Interviewer: The target is peptide deformylase from Bacillota: MAIRDIVKDGDPLLRKHSRDVDKFDGKLHALLNDMLQTMRIADGVGIAAPQVGILRKAVICELEVEGSEEGEILEMINPVITAKSGEQVGMEGCLSVPGKHCEVLRPEKVSVEFQDRFGAKHSRTFVGFNAVVASHEIDHLSGILFYDKEVKEGK

The starting nanobody, numbered sequentially like the target, is: QVQLQESGGGLVQAGGSLRLSCAGSGRTDSFGLMAWFRQAPGKEREFVSSIYMADGSAVYRDSVKGRFTIARDNAANAVYLQMNSLKPEDTAVYYCAALDSRTGYYYWGQGTQVTVSS

Here is the predicted structure of the unmutated complex.
Amino acid sequence: MAIRDIVKDGDPLLRKHSRDVDKFDGKLHALLNDMLQTMRIADGVGIAAPQVGILRKAVICELEVEGSEEGEILEMINPVITAKSGEQVGMEGCLSVPGKHCEVLRPEKVSVEFQDRFGAKHSRTFVGFNAVVASHEIDHLSGILFYDKEVKEGK
Amino acid sequence: QVQLQESGGGLVQAGGSLRLSCAGSGRTDSFGLMAWFRQAPGKEREFVSSIYMADGSAVYRDSVKGRFTIARDNAANAVYLQMNSLKPEDTAVYYCAALDSRTGYYYWGQGTQVTVSS
Repeated sequence: MAIRDIVKDGDPLLRKHSRDVDKFDGKLHALLNDMLQTMRIADGVGIAAPQVGILRKAVICELEVEGSEEGEILEMINPVITAKSGEQVGMEGCLSVPGKHCEVLRPEKVSVEFQDRFGAKHSRTFVGFNAVVASHEIDHLSGILFYDKEVKEGK
Repeated sequence: QVQLQESGGGLVQAGGSLRLSCAGSGRTDSFGLMAWFRQAPGKEREFVSSIYMADGSAVYRDSVKGRFTIARDNAANAVYLQMNSLKPEDTAVYYCAALDSRTGYYYWGQGTQVTVSS
């Protein structure tokens, strides 16, 4: 388990499309373990594999759990958003874009199909803040950064 | 030292039922994902079922859907596998697996034998 360098905005790697994970093996598990440690040391609530320099479709989210102070750590491999509804605006930041925060328009509700680290397929629906975290991390897999979706106040 | 201990295996006739249990000992930190795998002689270890401990959402291998039910007990850091309508092809050593969500490290149990006679 190791801390990895976080790729910063300006590096073209953050704009590339990530590839599917097709082997659910010790190499994937080591990557996920490193991503988790990197996220926690940086005090983040999400991280995507491109942010640690690996162009694979893997993300980790720390999600709010109703009635609990302890969040859920969720690994999503090969995630696909299958439904969106509603709208919300919230302040976002990113480990790869230090010092920038902005208001971002997101769905209030997103449904995601994904695989766990063993390759088993799951479906989850996220609402509110959890929909923001999931949308933010999944966007990284397509080279999309949060400020691409910034809500700008008109003049 | 974290150890996973499976129990509840045994010999049963086809059509019968068994309930497997898996509990962690040592560190009592929450596991995020717990799962059952199985391995028959001469075959690769295969996924059976998994459950997210936070919300209880579960998935199953197609061949056991409708026959097996995975359940959680968060207070005990434990999972159970209720196996109904057992078939001879369910004969295998069943392994519990657990992911420690705090470290990303995962653990395997030693396995429990399930034998289904025709």

Designer: All structures and outcomes here are a model's predictions, plausible but untested by measurement.

Interviewer: What happens with Y52N, T103M and Y106Q?

Designer: This variant is predicted to bind far more weakly, with no reliable pose. In the starting design, Y52 in CDR2 rests against the target's L74, F114 and H122. In CDR3, Y106 hydrogen-bonds to target H29, while T103 grazes M1 and L36. Losing two aromatic rings may matter, but the replacements cannot be judged separately.

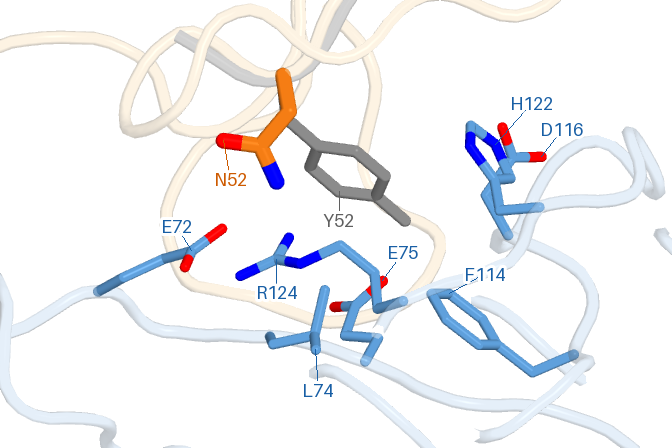
Y52N overlaid on the earlier pose near target L74, F114 and H122, with the old side chain gray, the new one orange and target residues blue. Only one of the repeated predictions is pictured each time, with dashes for its possible hydrogen bonds; some don't hold up in repeat predictions, and the text doesn't count them.

Interviewer: And A54R, R102K and G104Y?

Designer: The computed effect is strongly unfavorable, leaving no convincing complex. A54 touches target E72, R102 skims L36 and R40, and the backbone of G104 hydrogen-bonds to N33 and R117. A tyrosine might crowd that close backbone approach.

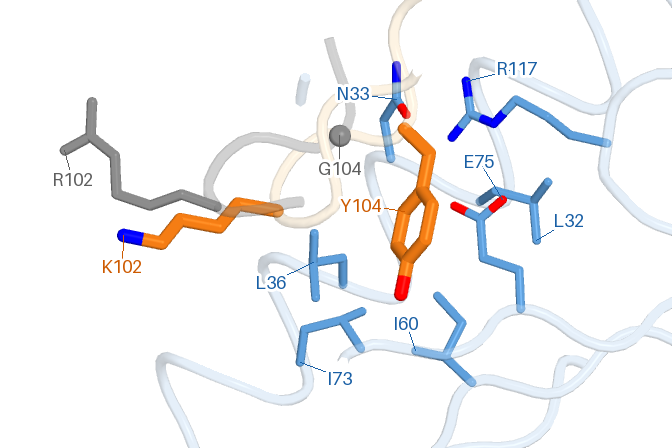
G104Y and R102K overlaid on the earlier pose near target N33, L36 and R117.

Interviewer: What about Y52F alone?

Designer: It is expected to be a much weaker binder, with its placement uncertain. Phenylalanine keeps the ring that meets the target's L74, F114 and H122 and drops only the hydroxyl. That group has no identified hydrogen bond to the target, so the contacts leave the loss unexplained.

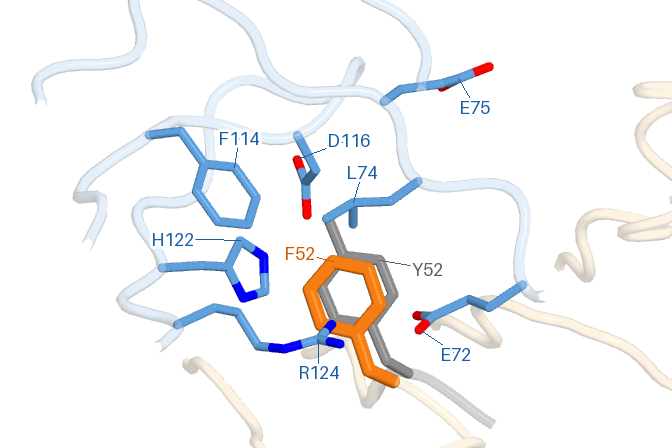
Y52F beside target L74, F114 and H122.

Interviewer: How does V59I fare?

Designer: It is predicted to bind much more weakly, and no dependable pose emerges. V59 in CDR2 lies against H122 on a target strand. Isoleucine adds just one carbon, which suggests there is little spare room.

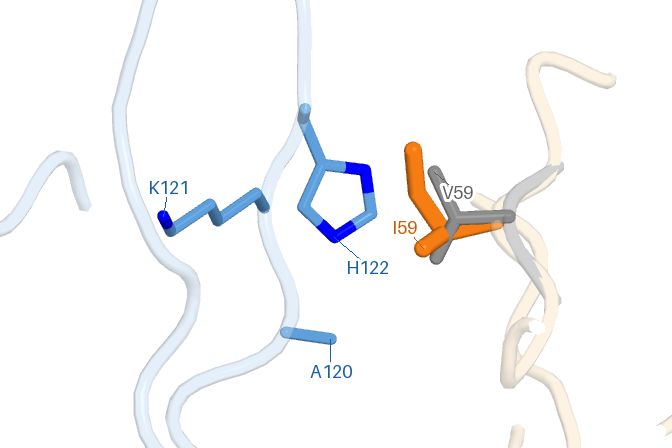
V59I overlaid on the earlier pose near target A120, K121 and H122.

Interviewer: Suppose V59I comes with A54G and G104I?

Designer: That is computed to be highly unfavorable too, with no settled pose. Glycine removes the methyl facing target E72, and isoleucine adds bulk near N33 and R117. V59I could account for the result by itself.

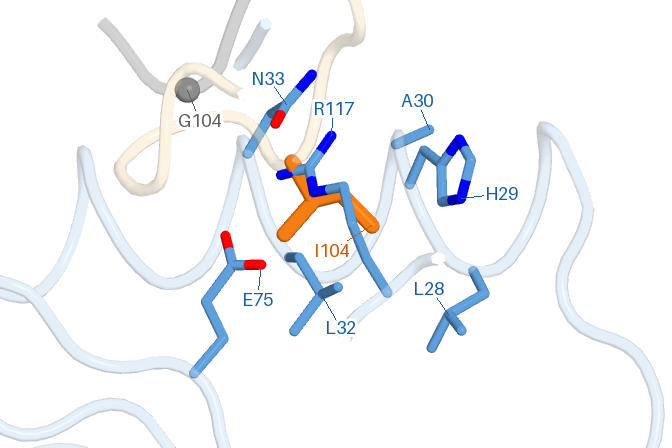
G104I overlaid on the earlier pose near target N33 and R117.

Interviewer: What do L99V, S101D and R102I do in CDR3?

Designer: The variant is expected to be a far weaker binder and cannot be placed reliably. L99 leans on target R117, and S101 on I73. Valine may fall short, or aspartate may sit poorly near the target's acidic E75, but neither is isolated from R102I.

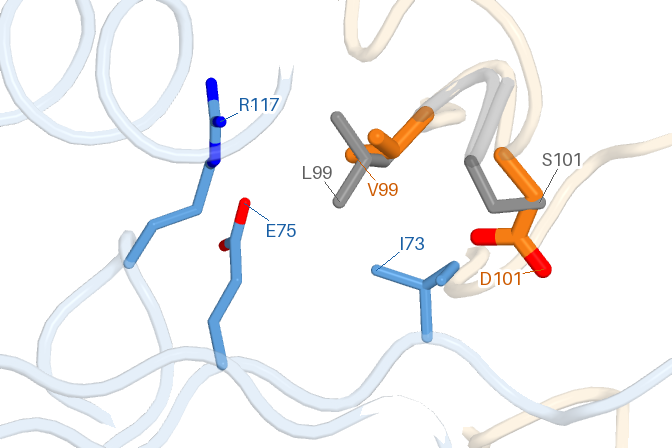
L99V and S101D overlaid on the earlier pose near target I73, E75 and R117.

Interviewer: And L33I, in CDR1?

Designer: Binding is predicted to be much weaker, with no trustworthy pose. L33 fits against the target's D116 and F118. Isoleucine is the same size but branches nearer the backbone, so shape probably matters here.

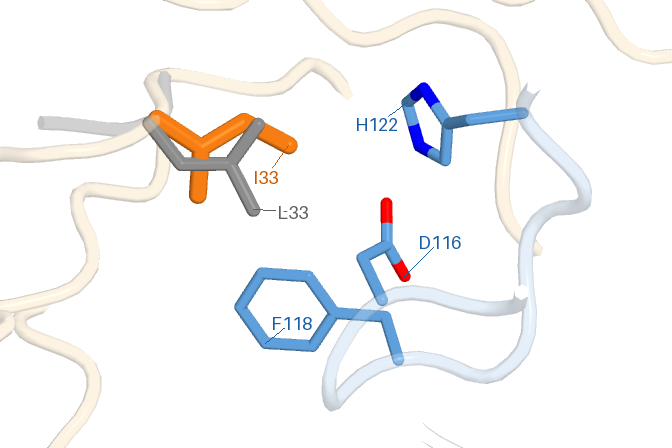
L33I overlaid on the earlier pose near target D116 and F118.

Interviewer: What comes of A54L, A97L and G104P?

Designer: They are computed to be very unfavorable, and the binding arrangement is unresolved. Leucines replace small side chains beside target E72 and F118. Proline restricts the backbone and removes its amide hydrogen where G104 bonds to N33 and R117. Any of these could contribute.

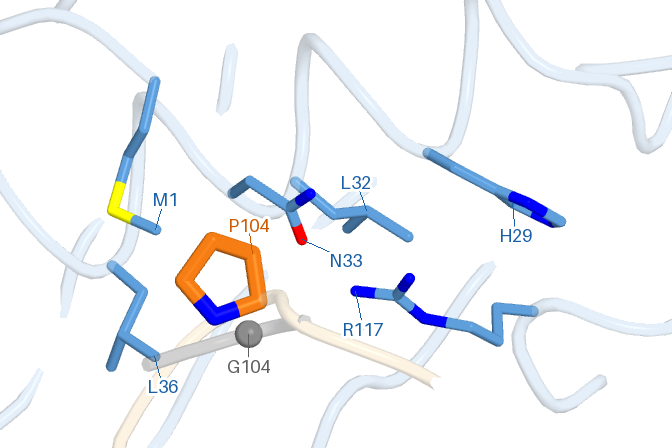
G104P overlaid on the earlier pose near target N33 and R117.

Interviewer: What if Y52F is paired with R102S?

Designer: The pair is predicted to bind far more weakly, again without a credible pose. Shortening R102, which only brushes target L36 and R40, does not rescue Y52F.

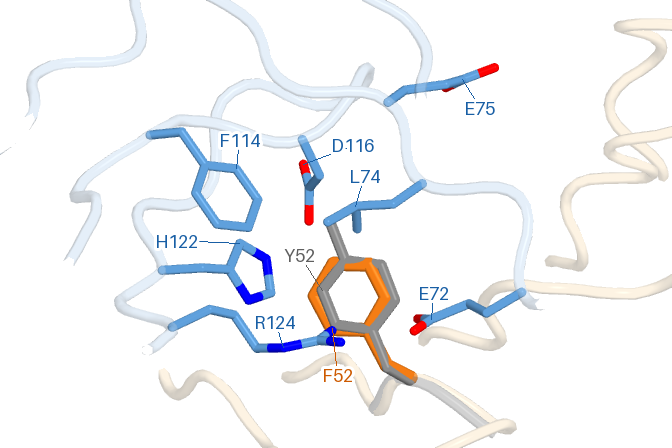
Y52F overlaid on the earlier pose near target L74, F114 and H122.

Interviewer: How about D55Q with R102W?

Designer: This is expected to be a much weaker binder, of uncertain orientation. D55 in CDR2 forms a salt bridge with target R124, which neutral glutamine cannot reproduce. The bulky tryptophan may also contribute. The starting design is still the incumbent.

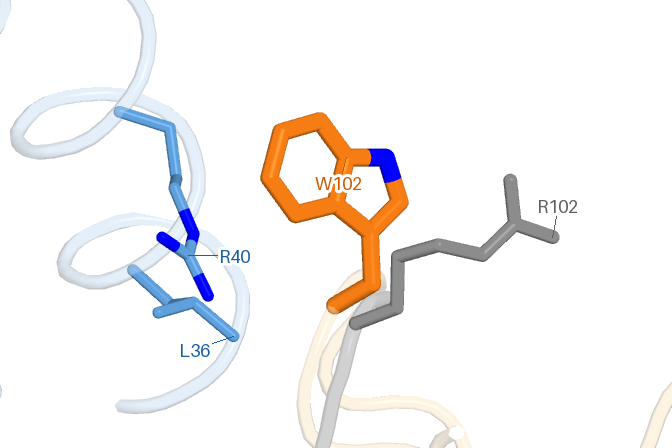
R102W beside target L36 and R40.

Interviewer: What happens with L99N, S101Y and Y106D?

Designer: This variant is predicted to bind more tightly and becomes the incumbent. N99 and Y101 keep their predecessors' contacts with target R117 and I73. D106 retains the hydrogen bond to H29, touches R117 and F118, and forms a salt bridge with R117. The binder's R102 also gains a backbone hydrogen bond to R40. The new charge pair is a plausible cause, though the replacements arrive together.

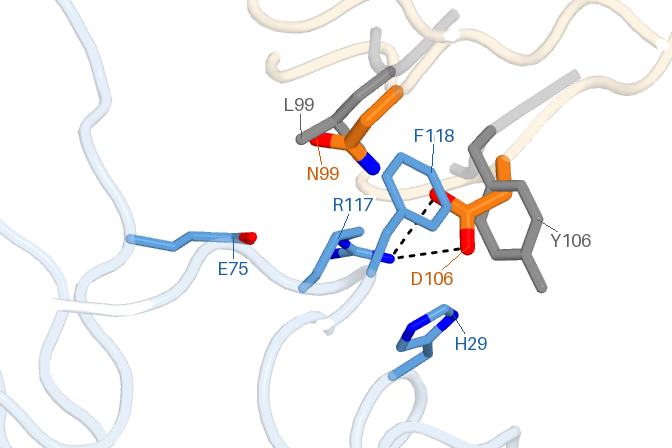
Y106D and L99N beside target H29, R117 and F118.

Interviewer: On that incumbent, what do Y52S and G104Y do?

Designer: They are computed to be strongly unfavorable, with no clear pose, so neither is kept. Serine gives up the ring lying against target L74 and H122, while tyrosine adds bulk where the G104 backbone bonds to N33.

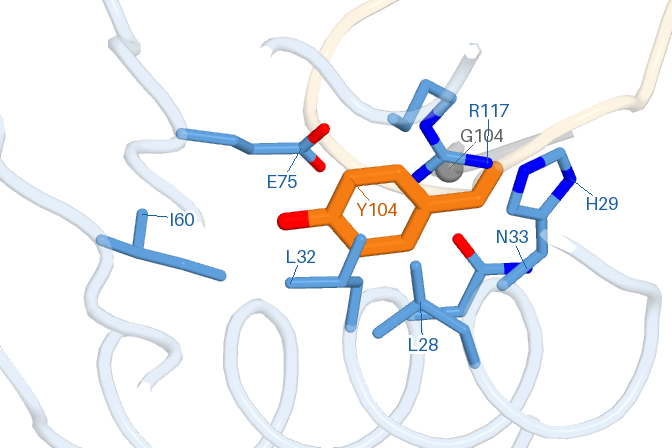
G104Y overlaid on the earlier pose near target N33 and R117.

Interviewer: And Y101S with D106E?

Designer: The result is expected to be a stronger binder, and both carry forward. The restored serine still touches target I73. E106 keeps the H29 hydrogen bond, the R117 salt bridge and the F118 contact, and now also rests against H29. Its extra reach may help, although the serine could share the credit. The bond from the binder's R102 to R40 drops out.

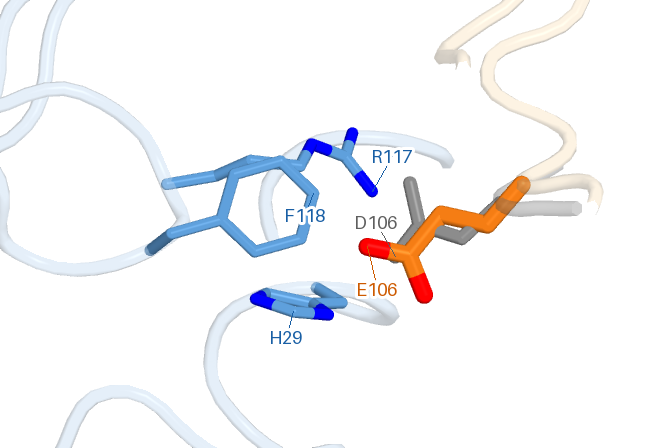
D106E beside target H29, R117 and F118.

Interviewer: What about S30G and Y105E?

Designer: Together they are computed to be favorable, making a new incumbent. Position 30 in CDR1 has no lasting target contact before or after. In CDR3, Y105 lies against target M1, whereas E105 only brushes N33, and the binder's N99 loosens from R117. These contacts do not explain the gain.

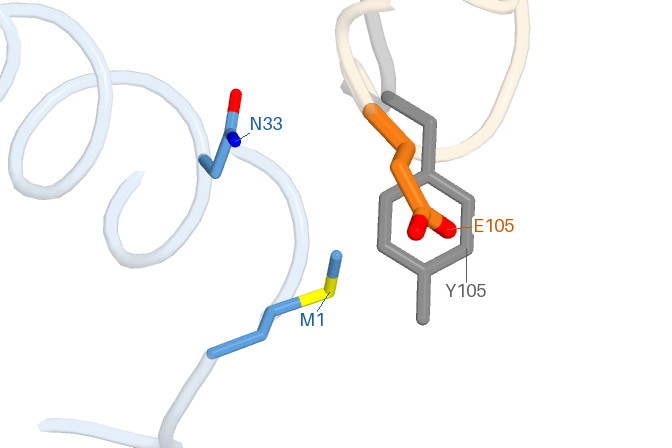
Y105E beside target M1 and N33.

Interviewer: How do A35M and D55E compare?

Designer: That variant is predicted to bind more weakly and is set aside. M35 in CDR1 touches target F118 as alanine does. E55 keeps the R124 salt bridge, and both it and Y52 now press against that arginine. However, the binder's L33 loses F118, and its S50 loses a hydrogen bond to D116. The longer side chains may displace their neighbors.

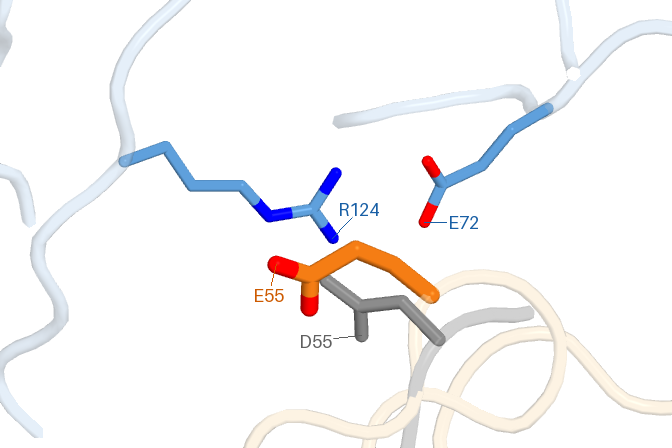
D55E beside target E72 and R124.

Interviewer: What does N99L do?

Designer: Restoring leucine is computed to be favorable, and it joins the incumbent. N99 only skims target E75 and R117, while L99 settles against R117, probably suiting the nonpolar stretch of its side chain. Contact with F118 is gained by the binder's framework W108 and lost by A35. The earlier gain may therefore have come despite L99N.

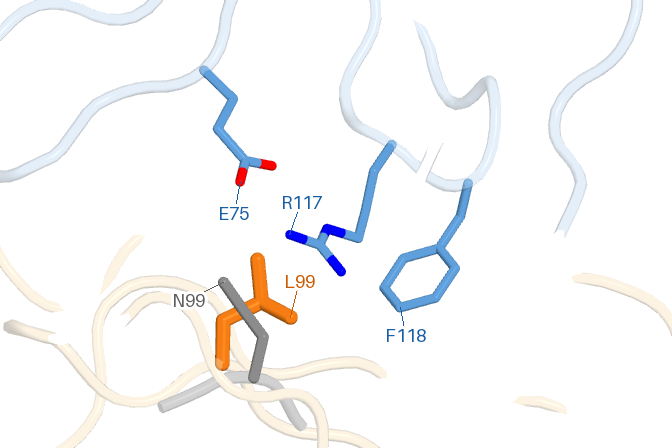
N99L beside target E75, R117 and F118.

Interviewer: And L33I in this setting?

Designer: It is expected to be a weaker binder, so leucine stays. I33 keeps target D116 but loses F118, as does the binder's W108. The G104 backbone bond switches from R117 to N33, and S101 picks up I73. Leucine's shape appears better suited to reaching F118.

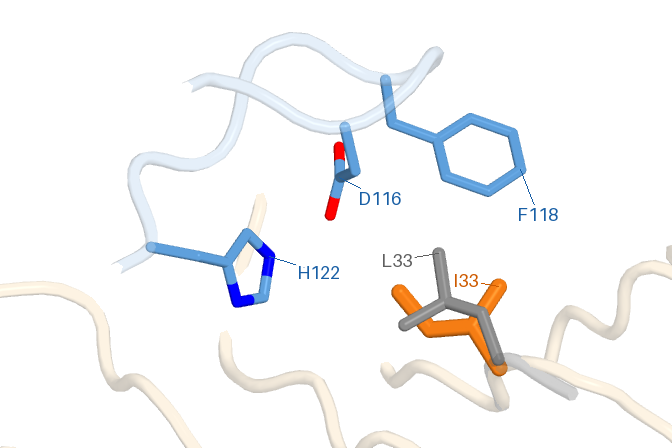
L33I beside target D116, F118 and H122.

Interviewer: What about E106D?

Designer: It is predicted to bind more weakly, and glutamate is retained. E106 hydrogen-bonds to target H29, pairs with R117 and touches F118, whereas D106 only grazes all three. The binder's R102 loses its bond to R40, which the incumbent has regained, while S101 gains I73 and G104 gains N33. Aspartate makes the salt bridge in an earlier variant, so its shorter reach seems limiting in this particular setting.

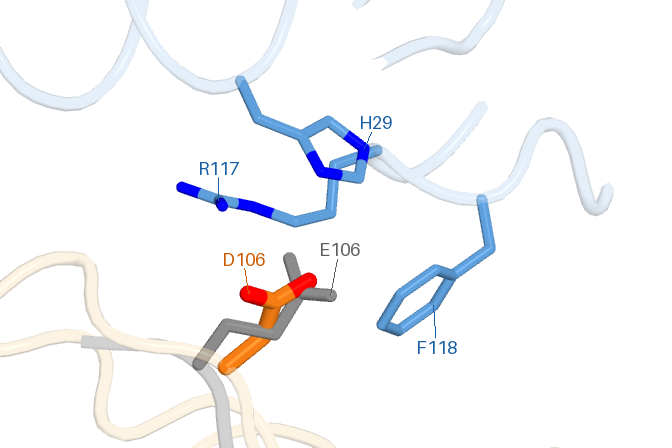
E106D beside target H29, R117 and F118.

Interviewer: Which design is best overall?

Designer: The incumbent, which differs from the start by S30G, Y105E and Y106E. It has a confidently modelled interface and is predicted to bind far more tightly.

Its sequence is: QVQLQESGGGLVQAGGSLRLSCAGSGRTDGFGLMAWFRQAPGKEREFVSSIYMADGSAVYRDSVKGRFTIARDNAANAVYLQMNSLKPEDTAVYYCAALDSRTGEEYWGQGTQVTVSS

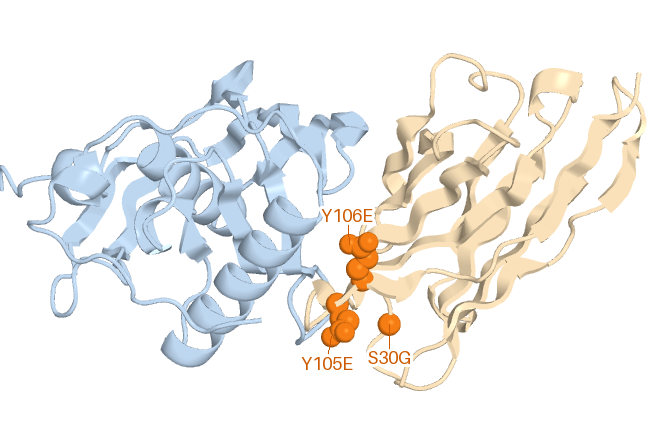
The whole final complex, with the target pale blue, the binder pale orange and side chains differing from the start as orange spheres.

Interviewer: What does this target want from a binder?

Designer: The predictions favor nonpolar contact around the target's R117 and F118 loop, with acidic partners for its arginines. On the binder, L33, F37 and W108 meet F118, and L99 lies along R117. Glutamate at 106 has the charge and length to pair with R117 while bonding to H29.

Along the target's strands, they favor tyrosine at 52 against L74, F114 and H122, valine at 59 against H122, and aspartate at 55 opposite R124, with F47 on A120 and A54 on E72. The backbones of R102 and G104 bond to target R40 and R117. Keeping glycine at 104 looks prudent, although its replacements all come in combinations. G30 and E105 are favored as a pair, for unclear reasons.

They argue against asparagine at 99 and against seemingly mild replacements such as L33I, Y52F, V59I and E106D. Similar chemistry does not appear to be enough here, because length, branching and even one hydroxyl change the predicted binding.